# A nanobody against a colicin/pyocin immunity protein

The starting design is a nanobody of 115 residues that sits against its target mainly through CDR2, with support from CDR1, CDR3 and the framework. The target is a colicin/pyocin immunity protein from Gammaproteobacteria, and the sequence shown may be a single domain of it.

Target sequence: MNIQDEFKFLVSELLAVPDEVRETEILERLDYLSPDPEYTDYIYHSDEFVNEDGNFDLERYTIKVFSYKPTEFGGR

Starting nanobody: QVQLVESGGALVQPGGSLRLSCAASGFLVSSHPMRWYRQAPGKEREWVAGMNRFPGFTSYEDSVKGRFTISRDDARNTVYLQMNSLKPEDTAVYYCNVKLSRDYWGQGTQVTVSS

The predicted pose of the binder on its target:
């Protein structure tokens, strides 16, 4: 399973509101996998990826996270 | 003030059904993950079911899958636990929970499954 597939699978499990021990395990792994350090904001603090039916657009969200570019340190 | 009030617990025979309610105030159930827990005598409290604000995102503890259903009524600001095919091992006090700035719990409702 590639990184994007693993990330998407774990977010799907996270959104199903599992037991809190498992939730912590998922978040620790997602912190490692995510290129975007603010990836949780799109879930908890934004409706950007919420569809007209009220559901969460997991595909578009994942694309957004993996398109992250760190602009503060461009040109190293 | 945040408050959760569970109701609907009763004595039922094995195979019976019950619907528990968790009436919430001080926050919207439609905006936060909600969970049900239960605690049997002499045991630690255990997670039973979870529900996200997004439709179709729910989880269940393995022993209740296919028998219990978590749902909500946003107009009444209430979360439900529909319990079917009840077994003696489902006997417990049932609690609903929300995590905001801290964990909030209701007082619980007693479910007893016995012949």
């Amino acid at each position: 399973m590639n990184i994007q597939d693993e990330f998407k699978f774990l977010v799907s499990e996270l959104l199903a509101v599992p037991d809190e021990v498992r939730e912590t395990e998922i978040l620790e792994r997602l912190d490692y996998l995510s290129p975007d350090p603010e990836y949780t904001d799109y879930i908890y603090h934004s409706d950007e990826f919420v569809n007209e039916d009220g559901n969460f657009d997991l595909e578009r969200y994942t694309i957004k996270v993996f398109s992250y570019k760190p602009t503060e340190f461009g040109g190293r | 003030q945040v408050q959760l009030v569970e109701s609907g617990g009763a004595l039922v025979q094995p195979g019976g059904s019950l619907r528990l309610s968790c009436a919430a105030s001080g926050f919207l159930v439609s905006s936060h993950p909600m969970r049900w827990y239960r605690q049997a005598p002499g045991k630690e409290r255990e997670w039973v079911a979870g529900m996200n604000r997004f439709p179709g995102f729910t989880s269940y503890e393995d022993s209740v899958k296919g028998r219990f259903t978590i749902s909500r009524d946003d107009a009444r600001n209430t979360v439900y636990l529909q319990m079917n095919s009840l077994k003696p091992e489902d006997t417990a006090v049932y609690y609903c929970n929300v995590k905001l700035s801290r964990d909030y719990w209701g007082q619980g409702t007693q479910v007893t499954v016995s012949s």

Residues are numbered sequentially along each chain, not by an antibody numbering scheme. Every structure and outcome here is a computed prediction, not a laboratory measurement.

The center of the site is the target's stretch from L15 to D19, where a helix runs out into a loop. The binder's N52, F57 and S59 gather around target L15 and A16, while binder P33 rests on target V17 and framework W47 covers target P18 and D19. On one side, binder R35 forms salt bridges with target E20 and E23. Binder K99 also pairs with that E20, and binder D103 brings a like charge near it. On the other side, binder R53 pairs with target D47, and binder F54 and P55 lie against the target loop from G54 to F56.

Each trial makes one replacement in the running best and is judged against it.

## The CDR2 strand beside target A16

Trial 1 makes the replacement S59->V, and the design ranks worse. The binder's serine lies against target A16 and hydrogen bonds to its backbone through both main chain and side chain. Valine still touches A16 and reaches target P18, but the hydrogen bonds are gone. The added nonpolar contact apparently cannot make up for them, and serine stays.

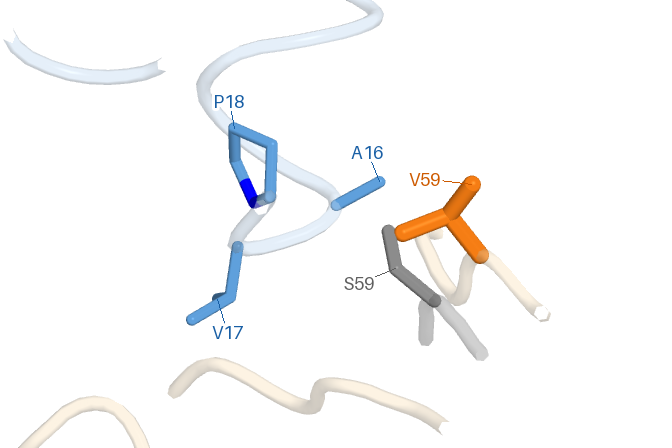
S59->V beside target A16, V17 and P18, with the old side chain in gray, the new one in orange and the target's residues in blue. In every panel, a dashed line is a polar contact in that particular model; the text counts only contacts that most of the models share.

With F57->G, in trial 2, the modelled interaction gets weaker. The binder's phenylalanine covers target L15 and A16, whereas glycine only grazes these residues and V17. Farther away, the salt bridge from binder K99 to target E20 also disappears. Removing the ring probably exposes a nonpolar patch and may loosen the strand, so phenylalanine is kept.

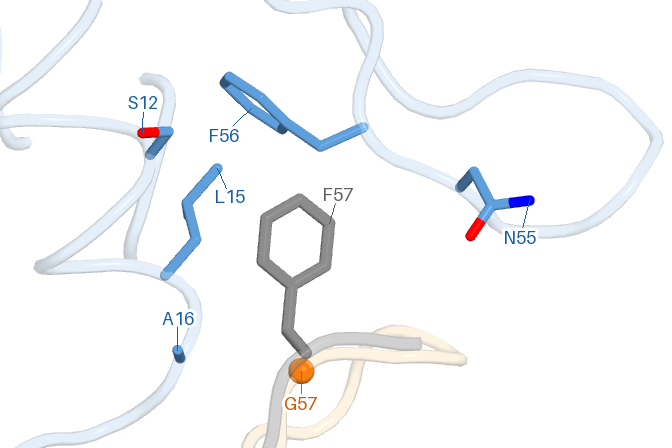
F57->G, shown with target S12, L15, A16, N55 and F56.

Trial 3 tries S59->Y, which the calculation disfavors. The variant has no reliably predicted pose, so its contacts cannot be read. Tyrosine has a hydroxyl group, as serine does, but carries it at the far end of a ring, where it is unlikely to reach the backbone of target A16 in the same way. The running best is still the starting design.

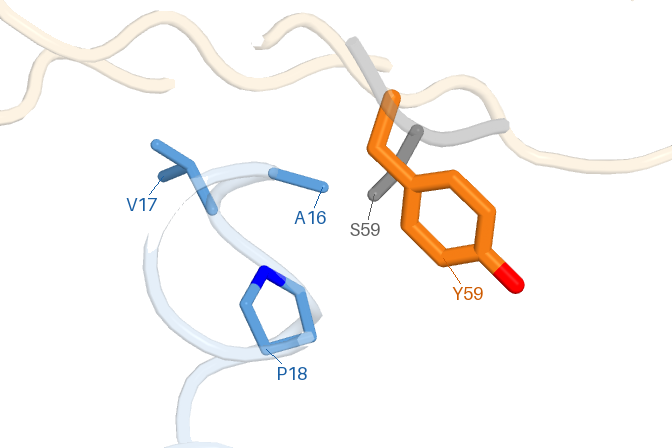
S59->Y near target A16, V17 and P18.

## The CDR2 loop between target L15 and D47

In trial 4, N52->Q raises the predicted affinity. Like asparagine, the binder's new glutamine hydrogen bonds to the backbone of target L15 and lies against L15 and V17. Elsewhere, binder R35 loses its hydrogen bond to the backbone of target P18. These contacts do not explain the gain, although the extra methylene may let the side chain fill its space more comfortably. Q52 enters the running best.

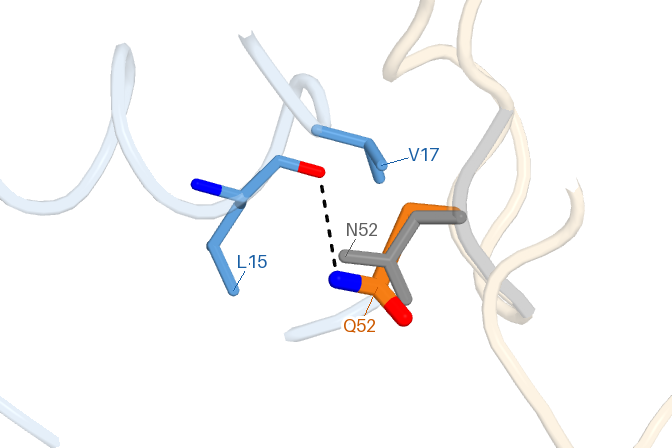
N52->Q next to target L15 and V17.

The neighboring replacement R53->V, trial 5, ranks far worse. In the running best, the binder's arginine forms a salt bridge with target D47 and hydrogen bonds to the backbone of target I43 and S46. Valine is short and uncharged, with a side chain capable of neither interaction, and the model no longer places the nanobody with confidence. This suggests that the arginine anchors its end of the interface, and it is retained.

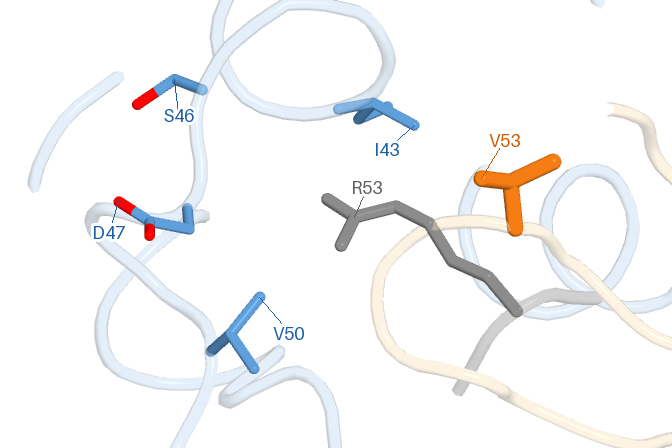
R53->V with target I43, S46, D47 and V50.

Trial 6 introduces Q52->W, and the modelled interaction gets stronger. Tryptophan gives up the glutamine's hydrogen bond to target L15, but it keeps the contacts with L15 and V17 and extends to target I43 and Y44. Other parts of the binder adjust too: R35 regains its hydrogen bond to the backbone of target P18, F54 comes to rest on target N55, and the backbone of G56 hydrogen bonds to that same asparagine.

The broad indole ring seems to bridge nonpolar groups from separate parts of the target chain, which is evidently worth more here than the amide's hydrogen bond. Together with the glutamine result, this suggests that asparagine leaves useful room unfilled. W52 is carried forward.

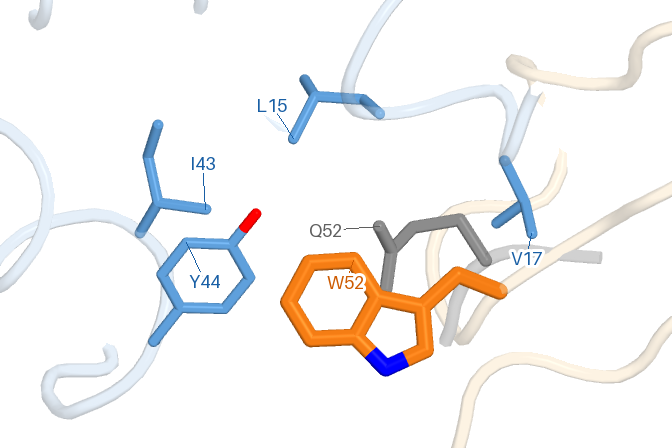
Q52->W among target L15, V17, I43 and Y44.

## The binder's face over target V17 and P18

Predicted affinity falls in trial 7, with R35->K in CDR1. The binder's arginine touches target V17, hydrogen bonds to the backbone of P18 and, in the running best, forms a salt bridge with target E23. Lysine retains only the contact with V17. The charge is the same, so the likely difference is geometry: arginine reaches farther, and its flat guanidinium group can donate hydrogen bonds in several directions at once. R35 stays.

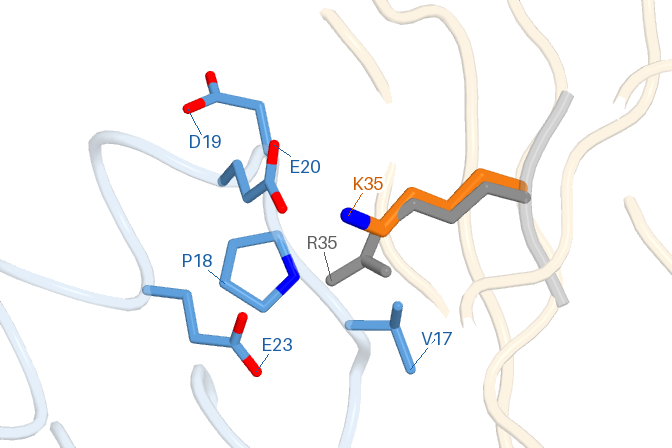
R35->K beside target V17, P18, D19, E20 and E23.

Trial 8, G50->H at the start of CDR2, is strongly disfavored by the calculation. The binder's glycine makes only glancing contact with target A16 and V17, and the histidine variant yields no dependable pose. A residue with so little contact can look like a chance to add some, but the absence of a side chain may be what lets the target come this close. Glycine is kept.

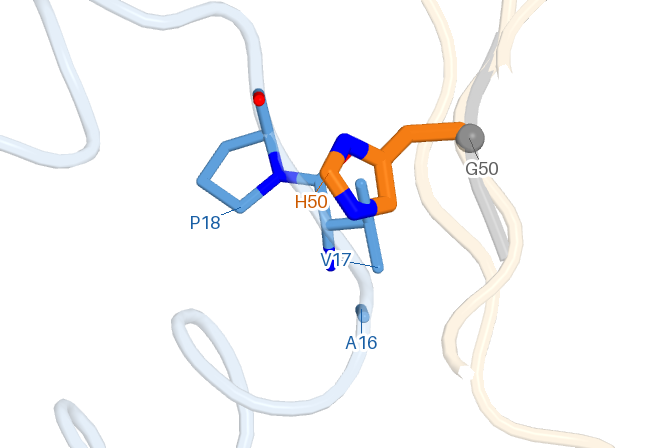
G50->H laid onto the earlier design's pose, with target A16, V17 and P18.

In trial 9, G50->L also ranks far worse. Leucine would seem a good chemical match for the nonpolar target A16 and V17 that the glycine brushes, yet the pose is again uncertain. Since a polar ring and an aliphatic chain both fare badly, bulk is the more plausible cause, though glycine's backbone freedom could also matter. Position 50 remains unchanged.

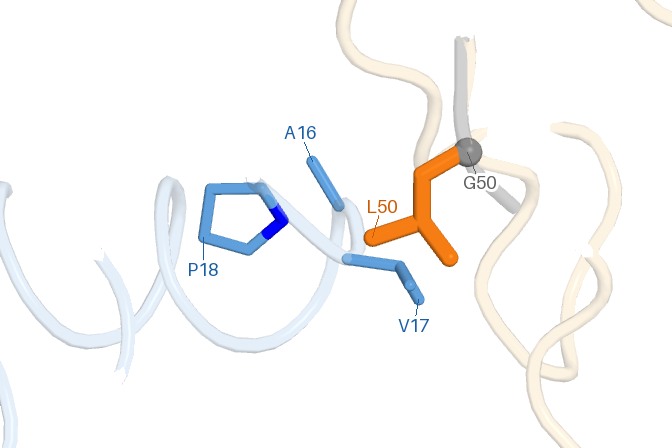
G50->L laid onto the earlier design's pose, near target A16, V17 and P18.

## CDR2 along the target helix and at D47

Trial 10 makes F57->Y and leaves the ranking essentially unchanged. In the running best, the binder's phenylalanine lies on target S12, L15 and A16, and tyrosine covers the same residues. The ring appears to do the work, while the added hydroxyl finds no hydrogen-bonding partner on the target. The running best keeps F57.

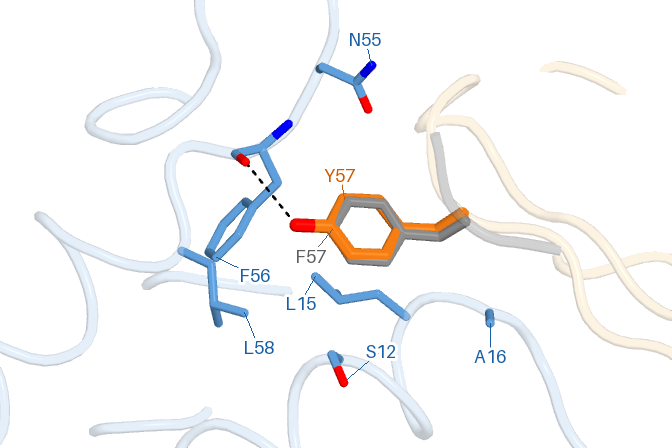
F57->Y with target S12, L15, A16, N55, F56 and L58.

The modelled interaction gets much weaker with R53->T in trial 11. The binder gives up the arginine that pairs with target D47, and no trustworthy pose emerges. Threonine can hydrogen bond, unlike valine, but it is just as short and has no charge. Polarity alone does not seem to be enough, and arginine stays.

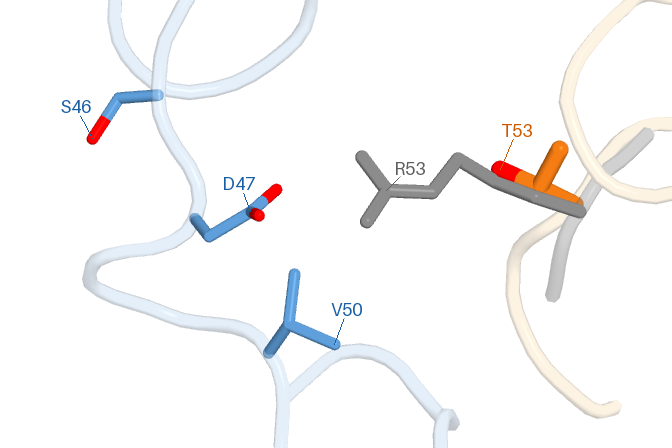
R53->T laid onto the earlier design's pose, with target S46, D47 and V50.

Trial 12 brings T58->K, which the calculation favors. The binder's threonine is at the very margin of contact with target A16, and so is the lysine, with no new salt bridge. The contacts therefore leave this result unexplained. A positive charge might suit a target so rich in acidic residues, or the effect might lie within the nanobody itself, but both ideas are conjecture. K58 joins W52 in the running best.

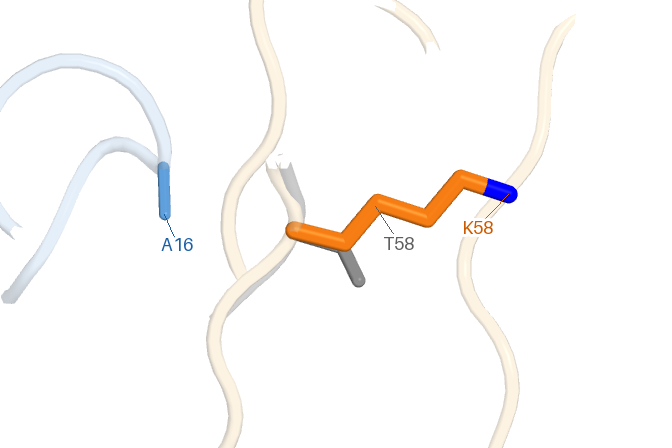
T58->K near target A16.

With S59->I, trial 13, predicted affinity falls sharply. The binder's serine at this stage hydrogen bonds to the backbone of target V17 as well as A16, while the isoleucine variant cannot be placed with any assurance. Valine, tyrosine and isoleucine are all larger than serine, and none has a hydroxyl close to the main chain. Crowding and lost hydrogen bonds could each contribute, and S59 is retained.

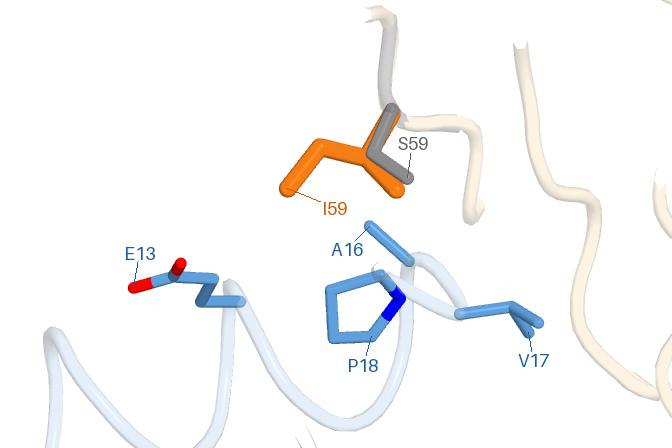
S59->I laid onto the earlier design's pose, with target E13, A16, V17 and P18.

Trial 14 tests F57->L, and the design ranks about the same. Leucine keeps the phenylalanine's contacts with target L15 and A16 but no longer reaches S12, and the backbone of binder G56 loses its hydrogen bond to target N55. Neither loss carries an evident cost. Set beside glycine and tyrosine, leucine suggests that the position needs nonpolar bulk, which does not have to be aromatic. The running best continues with F57.

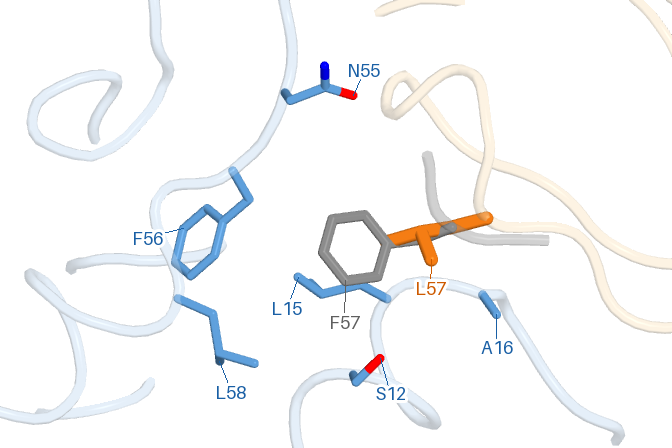
F57->L with target S12, L15, A16, N55, F56 and L58.

R53->L, in trial 15, ranks far worse. Leucine is longer than valine or threonine and can mimic part of the arginine's hydrocarbon stem, but it offers no charge to target D47, and the pose is again unresolved. What these replacements all lack is a positive group at the end of a long side chain, the likeliest reason that arginine is preferred. R53 remains.

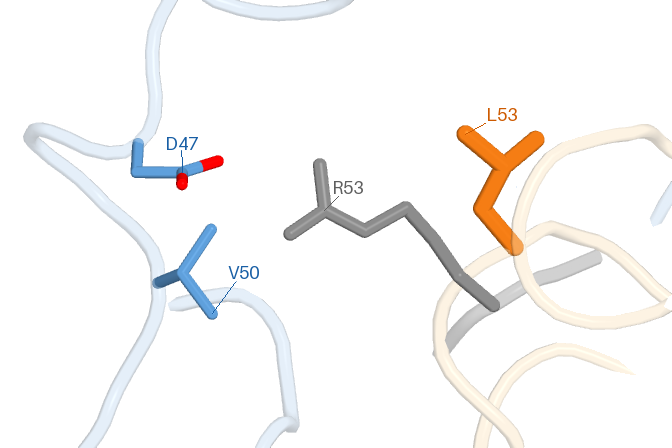
R53->L laid onto the earlier design's pose, with target D47 and V50.

In trial 16, K58->I produces no appreciable change in predicted affinity. Isoleucine, like lysine, hardly meets target A16, although binder R35 gains a packing contact with target E20. Because an uncharged residue does about as well as lysine, charge is an unconvincing explanation for the earlier gain over threonine, and its cause stays open. K58 is kept.

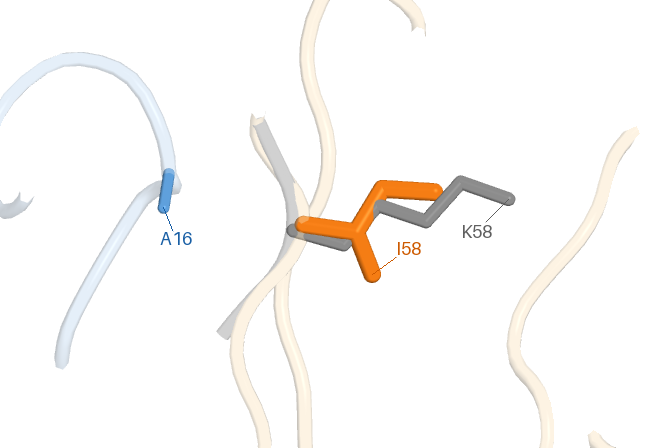
K58->I near target A16.

## The assembled interface

The best design overall carries N52->W/T58->K, with the tryptophan reached by way of glutamine. It ranks far better than the starting design, and its interface is predicted with moderate confidence.

Final nanobody: QVQLVESGGALVQPGGSLRLSCAASGFLVSSHPMRWYRQAPGKEREWVAGMWRFPGFKSYEDSVKGRFTISRDDARNTVYLQMNSLKPEDTAVYYCNVKLSRDYWGQGTQVTVSS

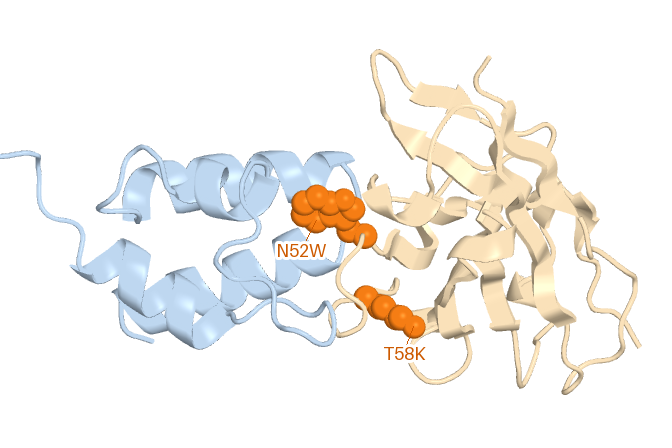
The whole final complex, with the target in pale blue, the binder in pale orange and the side chains that differ from the start as orange spheres.

## What the target asks of a binder

The predictions favor nonpolar cover around target L15, held between arginines that meet acidic residues on either side. At binder position 52 they prefer tryptophan, which spans target L15, I43 and Y44. At position 57 they favor a substantial side chain over target L15 and A16, with phenylalanine, tyrosine and leucine serving about equally. Binder R53 pairs with target D47, and binder R35 reaches target E20, E23 and the backbone of P18.

Where the chains approach closely, the calculation favors small residues: glycine at binder position 50, and serine at 59 to hydrogen bond with the backbone of target A16 and V17. At position 58, lysine is preferred to threonine and isoleucine does about as well, for reasons the contacts do not reveal. Binder P33, W47, F54, P55 and G56 also line the interface, but their preferences are untested.

The changes to avoid, on these predictions, are added bulk at binder positions 50 and 59, shorter uncharged residues at 53, lysine in place of arginine at 35, and removal of the side chain at 57.